Student: How does a binder grip a site that mixes greasy helical side chains with acidic groups and exposed backbone? That is the problem posed by this bacterial isopropylmalate/homocitrate/citramalate synthase.

The target sequence is: MKGVEIVKAYYNSFNQKDWQGMLDLLDENIRHESNQGDVRVGKEKFTAFLQKMDESYEETLTDMVFLAEETGTRVAVEFVVNGIYKKGEEGLPEAHGQTYVLPAGAFLEVKDGKITRVTTYYNLTLWIELVSK

The starting nanobody is: QVQLQESGGGLVQAGGSLRLSCAASGTINSNNRMGWYRQAPGKEREFVATIIPLDYTNYADSVKGRFTISRDNAKNTVYLQMNSLKPEDTAVYYCAVGQGIFDTDRYWGQGTQVTVSS

Structure prediction before any mutation:
């Protein structure tokens, strides 16, 4: 289960706010996607995403369950996002430190010991409801 | 890929109304962050209004109560109803659409001129 071990290390680094630890596990041309339709390609854009996340949010993943097919190249993960909304931006609800709890998941692809794709699935309308109070 | 075209601008007397439209080519879904911005001569582009899923809207203080943003996803169109127009509302109005709600990249339209005469 080589892919599962890499994906576990990736999300452990996320929970430790070890952004470099996450980047070290990624392929140079990492494809970073969500179910909202956004796509970012390459470590440069991924780094910018992590900087934005660190500035605007504080998230910890809990209840993680990792699933993989026999070759270990495709990995799925379920988790719960526990977040704090720290800093807002134009067009989003104002941030005042409100907390949110979201079920989420991801599908990942691993090749040659590196993550080549992360597609994260979450309920955007639930997030808007939780942070708009 | 999204291309945006604004329409509905023009010359109007103070106190009048205009409705701007922004037609999108390509796919816009309800998760996109849609908005209007404006730029007066010699000034930086400024925020006017946004709409996001659940029709949560946000407005610049200078337009609250006078402007209303809305959308029609079936027509891939976002609207800005502008009432009680003032000379200070004179600007080029730009439509913007984000690809995702947290994506900092935006598609911008070409702009439509709004001129409010006293």
């Amino acid at each position: 289960m080589k892919g599962v071990e890499i994906v576990k290390a990736y999300y452990n680094s996320f929970n430790q706010k070890d952004w470099q630890g996450m980047l070290d596990l990624l392929d140079e041309n990492i494809r970073h996607e969500s179910n909202q339709g956004d796509v970012r390609v390459g470590k440069e854009k991924f780094t910018a995403f992590l900087q934005k996340m660190d500035e605007s949010y504080e998230e910890t993943l809990t209840d993680m369950v990792f699933l993989a097919e026999e070759t270990g190249t495709r990995v799925a993960v379920e988790f719960v996002v526990n977040g704090i909304y720290k800093k807002g931006e134009e067009g989003l609800p104002e941030a005042h430190g409100q907390t949110y709890v979201l079920p989420a998941g991801a599908f990942l692809e691993v090749k040659d010991g590196k993550i080549t794709r992360v597609t994260t699935y979450y309920n955007l309308t639930l997030w808007i409801e939780l942070v708009s109070k | 890929q999204v291309q945006l075209q604004e329409s509905g601008g023009g010359l109007v007397q103070a106190g009048g109304s205009l409705r701007l439209s922004c037609a999108a080519s390509g796919t816009i879904n309800s998760n996109n962050r849609m908005g209007w911005y404006r730029q007066a001569p010699g000034k930086e582009r400024e925020f006017v209004a946004t709409i996001i899923p659940l029709d949560y809207t946000n407005y610049a203080d200078s337009v609250k109560g006078r402007f209303t943003i809305s959308r029609d996803n079936a027509k891939n169109t976002v609207y800005l109803q502008m009432n009680s127009l003032k000379p200070e509302d004179t600007a080029v109005y730009y439509c913007a659409v984000g690809q995702g709600i947290f994506d900092t990249d935006r598609y911008w339209g070409q702009g439509t001129q709004v001129t409010v005469s006293s």

Tutor: It has to cover the greasy parts while finding partners for any polar groups it takes out of water. Every structure and outcome here is a prediction, with no measurement behind it. Numbering runs sequentially along each chain, not by an antibody scheme, and residues are the binder's unless marked as the target's. Each step starts from the best design so far, the working design.

Student: Does P53L, in CDR2, favour binding or disfavour it?

Tutor: It is predicted to favour it, and joins the working design. Proline rests against target L124 and I128, while leucine meets target L124 and T125. The hydrogen bond to target Q36 also passes from N31 to N32. A longer, more flexible nonpolar side chain may suit this helix better.

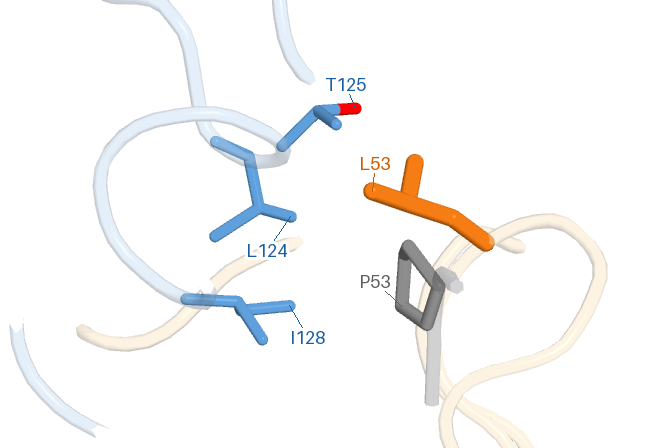
P53L beside target L124, T125 and I128, with the old side chain gray, the new one orange and target residues blue. Throughout, dashed lines are the polar contacts of just the one model drawn; the text counts only contacts that most of the models share.

Student: Should N58F+I101V be considered a gain-of-binding variant?

Tutor: Yes, a gain is predicted, and both swaps stay. In CDR2, F58 gives up asparagine's hydrogen bond to the target L92 backbone and lies across target G91, L92 and P93. In CDR3, residue 101 moves from target Y57, L92 and W127 to target Q36 and L124. The pose shifts, V101 and F102 form backbone hydrogen bonds with target D38, and Y56 bonds to target E129. Neither swap can be credited alone.

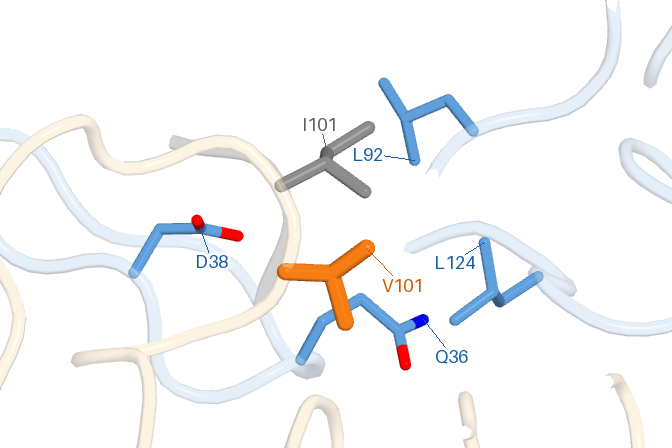
I101V near target Q36, D38, L92 and L124, with the old binder laid onto the new pose.

Student: Comment on whether G100Y, in CDR3, favours binding.

Tutor: It strongly disfavours predicted binding, so glycine stays. G100 only grazes target Q36, G37 and D38. Tyrosine presses against that aspartate, and V101 and F102 lose their backbone bonds to it. The ring probably holds the loop away from the target strand.

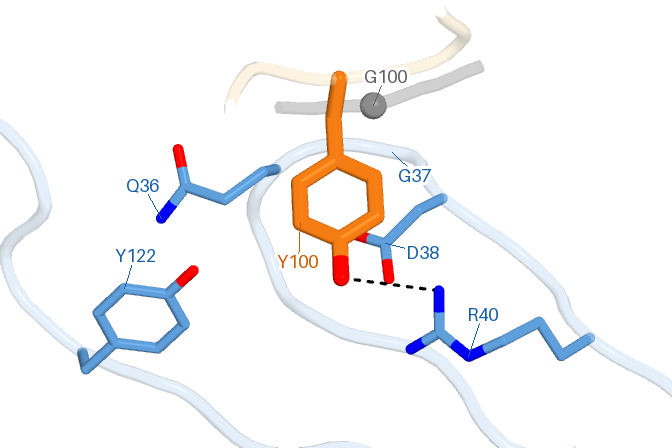
G100Y with target Q36, G37, D38, R40 and Y122.

Student: Is I52L, in CDR2, expected to increase affinity?

Tutor: No, a decrease is expected, and I52 remains. Isoleucine lightly brushes target G91, L92, L124 and I128. Leucine settles against target L92, but hydrogen bonds from S30 to target Q36 and from Y56 to target E129 disappear. Moving the side chain's branch may unsettle its neighbours.

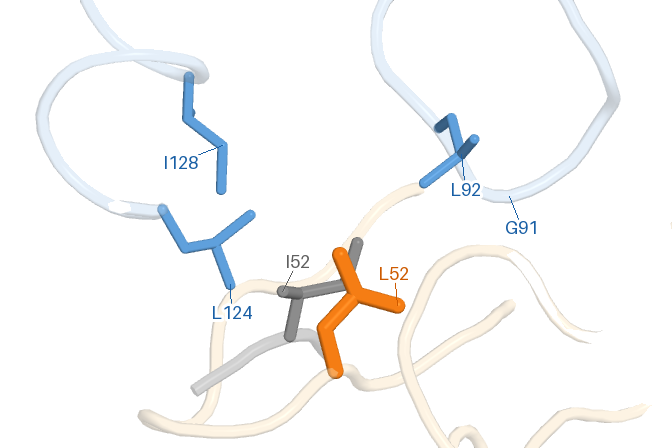
I52L among target G91, L92, L124 and I128.

Student: Does G100H+F102N weaken or strengthen the association?

Tutor: It greatly weakens the modelled association and is dropped. F102 normally nestles among target L92, Y122, L124 and W127. The variant cannot be placed reliably, so its contacts are unknown. Losing that ring, crowding position 100, or both could be responsible.

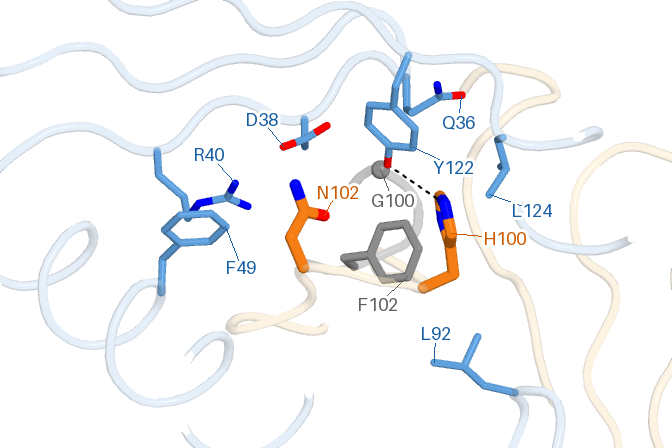
G100H+F102N with target Q36, D38, L92, Y122 and L124.

Student: Could M34L, in CDR1, boost binding?

Tutor: Yes, a boost is predicted, and L34 is carried forward. Neither side chain makes lasting contact with the target. Elsewhere, D103 comes against target D38 and S30 loses its bond to target Q36. These contacts do not readily explain the gain, which may be indirect.

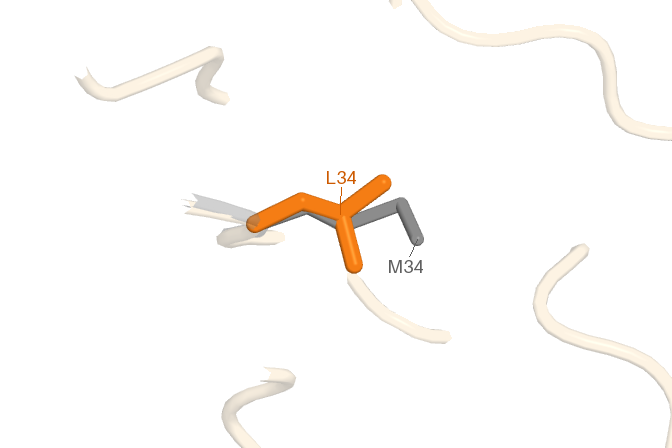
M34L, with no target residue close enough to be drawn.

Student: Does N32I, also in CDR1, favour binding or disfavour it?

Tutor: The prediction is heavily against it, so N32 stays. Asparagine hydrogen-bonds to the backbone of target Q36, which isoleucine's hydrocarbon side chain cannot do. The backbone bonds from V101 and F102 to target D38 go too, as does T50's bond to target G91. N32 may help align the wider interface.

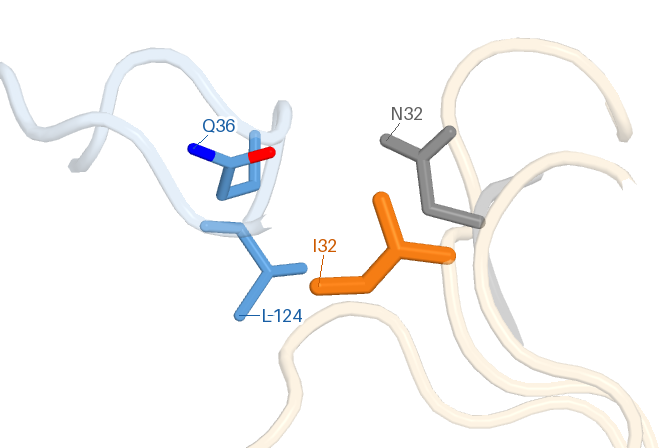
N32I near target Q36 and L124.

Student: Would G100Y+R106L, both in CDR3, count as a gain of binding?

Tutor: No, a large loss is computed, and neither is kept. Y100 contacts target D38 and bonds to target R40, but N32, V101 and F102 lose their hydrogen bonds. L106 gives up arginine's faint contact with target E89, though its share of the loss cannot be separated.

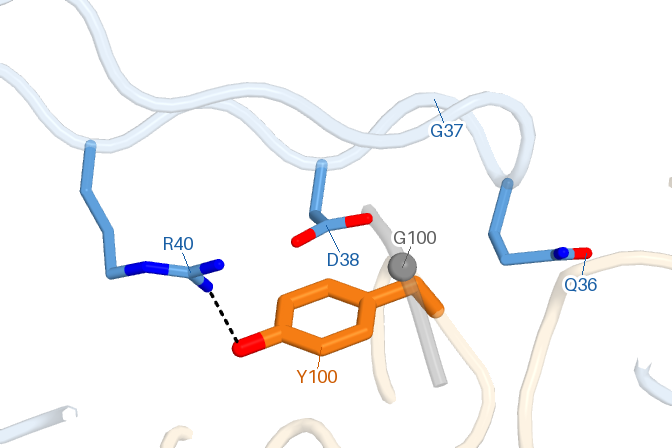
G100Y alongside target Q36, G37, D38 and R40.

Student: With L34 now present, does I52L favour or disfavour binding?

Tutor: It sharply disfavours modelled binding and is set aside. Here leucine, like isoleucine, only skims the target, and Y56 again loses its bond to target E129. The contacts do not show why the penalty is larger this time.

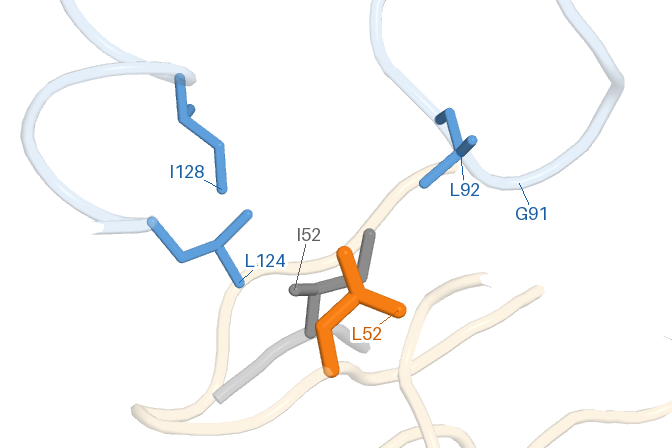
I52L beside target G91, L92, L124 and I128.

Student: Is G100Y alone expected to raise affinity in this working design?

Tutor: No, a large drop is expected, so G100 remains. Tyrosine replaces glycine's light touch with packing against target Q36 and D38 and a hydrogen bond to target Y122. Yet the bonds made by N32, V101 and F102 vanish. New side-chain contacts apparently cannot repay that loss.

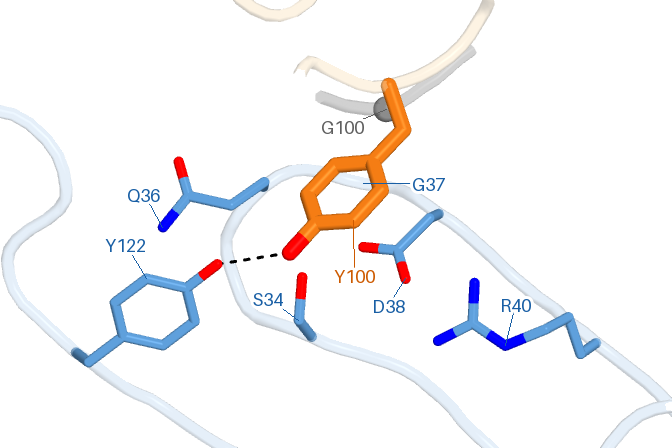
G100Y amid target S34, Q36, G37, D38, R40 and Y122.

Student: Does R33Y, in CDR1, weaken or strengthen the association?

Tutor: It is predicted to weaken it, and R33 stays. Arginine forms a salt bridge with target E89, bonds to the target E90 backbone and leans on target L92. Tyrosine finds no stable contact, presumably because a neutral ring cannot replace a flexible cation beside this acidic loop.

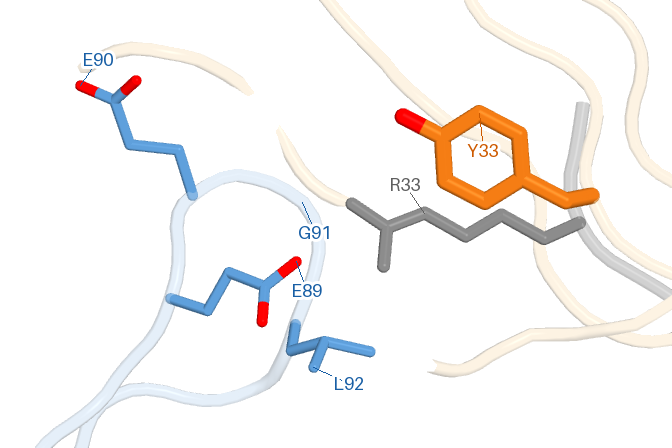
R33Y with target E89, E90, G91 and L92.

Student: Could I52L+G100Y boost binding as a pair?

Tutor: No, predicted binding falls steeply, and the pair is discarded. Both original residues touch the target only lightly, and the variant has no dependable pose to compare. Neither swap appears to rescue the other.

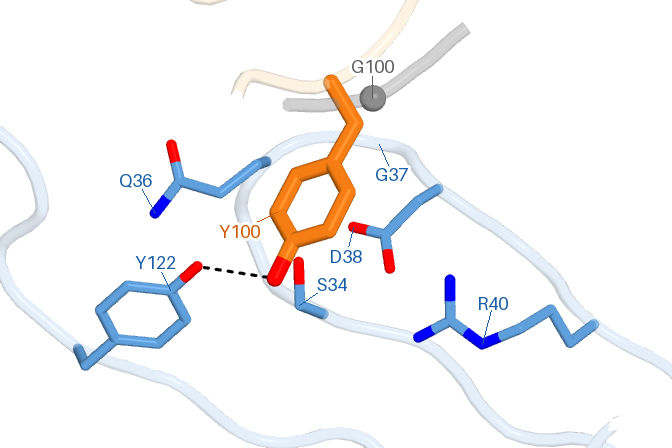
G100Y near target S34, Q36, G37, D38, R40 and Y122.

Student: Does Q99K+G100Y favour binding or disfavour it?

Tutor: It is computed to disfavour it strongly, and neither swap is adopted. Q99 brushes target Q36, G37 and V39, whereas lysine finds no steady partner. Y100 lies against target G37 and D38. Although N31 gains a bond to target Q36, those of N32, V101 and F102 are lost again.

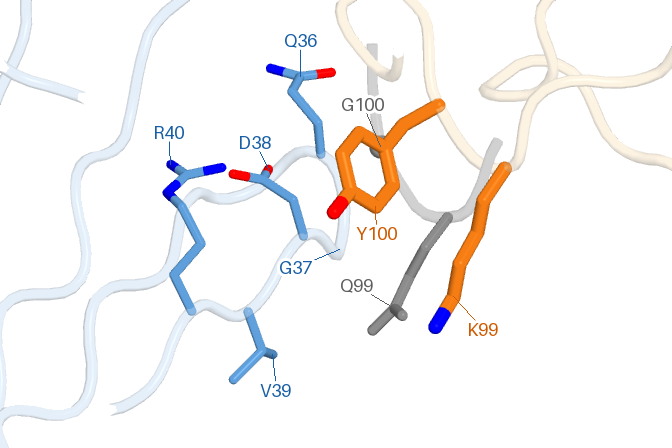
Q99K+G100Y along target Q36, G37, D38, V39 and R40.

Student: Should N32D+Y56F be considered a gain-of-binding variant?

Tutor: No, it shows a large predicted loss and is left behind. Each swap removes a hydrogen-bond donor. D32 no longer bonds to the target Q36 backbone, while F56 still covers target T125 and I128 but lacks the hydroxyl for target E129. V101, F102 and D103 also lose their backbone bonds to target D38. Either swap, or both, may be to blame.

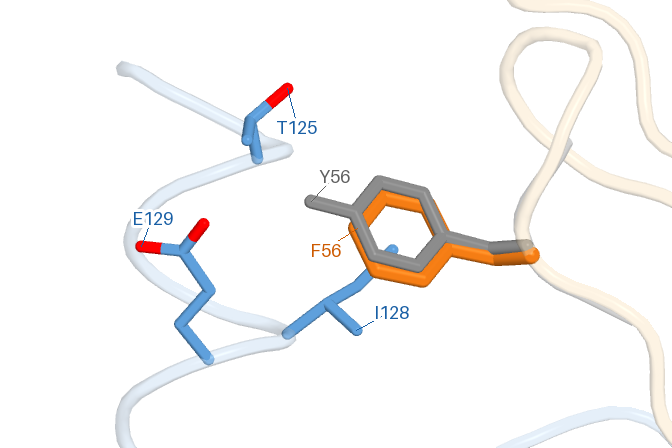
Y56F beside target T125, I128 and E129.

Student: Comment on whether G100N favours or disfavours binding.

Tutor: It greatly disfavours predicted binding, so glycine is retained. Asparagine makes fuller contact with target Q36 and D38 and even bonds to the latter, but N32, V101 and F102 lose their bonds, as with tyrosine. Even a modest side chain seems too much here, or the loop may need glycine's backbone freedom.

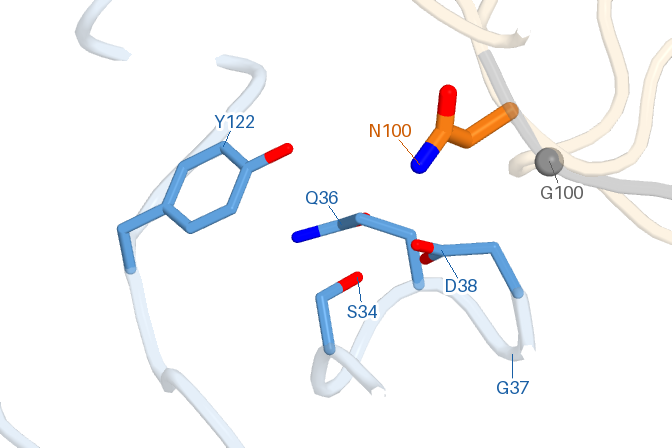
G100N with target S34, Q36, G37, D38 and Y122.

Student: Is R33S expected to increase affinity?

Tutor: No, a large decrease is expected, and arginine stays. Short, neutral serine keeps none of the contacts with target E89, E90 and L92. N32, T50 and Y56 lose their hydrogen bonds as well, which may explain why serine fares worse than tyrosine.

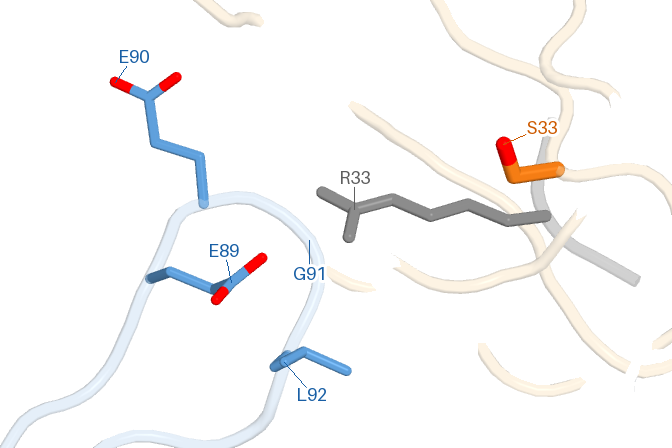
R33S near target E89, E90, G91 and L92.

Student: Does Y56I weaken or strengthen the association?

Tutor: It severely weakens the computed association, so Y56 remains. Isoleucine still meets target I128, but loses target T125 and the bond to target E129. Further off, N32 and T50 lose their bonds and F102 leaves target W127. Tyrosine's reach and hydroxyl probably suit this partly greasy, partly charged helix.

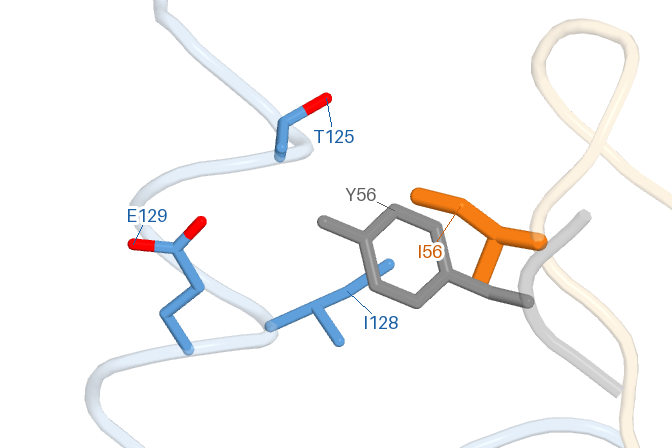
Y56I with target T125, I128 and E129.

Student: Could L53K boost binding?

Tutor: No, a large reduction is predicted, and leucine is kept. Lysine also rests on target L124, but hydrogen bonds from N32, R33 and V101 are lost. A charge may be hard to accommodate beside that nonpolar side chain without disturbing the fit.

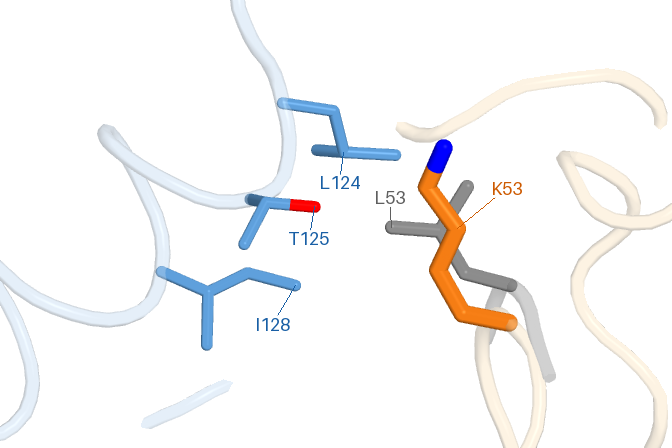
L53K beside target L124, T125 and I128.

Student: Which design comes out best overall?

Tutor: The one carrying M34L+P53L+N58F+I101V. It is predicted to bind far better than the start, with a confidently modelled interface.

Its sequence is: QVQLQESGGGLVQAGGSLRLSCAASGTINSNNRLGWYRQAPGKEREFVATIILLDYTFYADSVKGRFTISRDNAKNTVYLQMNSLKPEDTAVYYCAVGQGVFDTDRYWGQGTQVTVSS

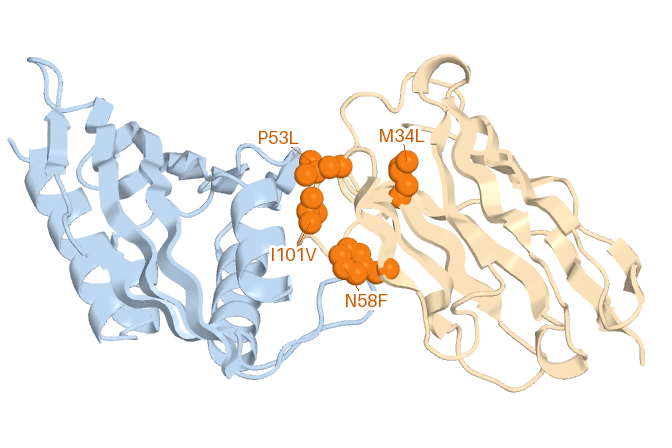
The whole final complex, with the target pale blue, the binder pale orange and side chains that differ from the start as orange spheres.

Student: So what does this target want from a binder?

Tutor: The predictions favour a CDR3 that lies close to the target strand, with glycine at 100 and backbone bonds from V101, F102 and D103 to target D38. They also favour specific polar partners: the N32 amide for the target Q36 backbone, the R33 cation for target E89, and the Y56 hydroxyl for target E129. T50 bonds to the target G91 backbone, and D103 and D105 form salt bridges with target R40 and K45, though no swap tests these.

Nonpolar side chains supply the rest, with L53 on target L124, F58 across target G91 to P93, and F102 among target L92, Y122, L124 and W127. F58 and V101 are supported only as a pair, while I52 and L34 are preferred despite little or no direct contact.

The predictions argue against adding a side chain at 100, putting leucine at 52 or lysine at 53, and stripping the donors or charge from 32, 33 and 56. Above all, they disfavour extra contacts bought at the cost of the backbone bonds to target D38.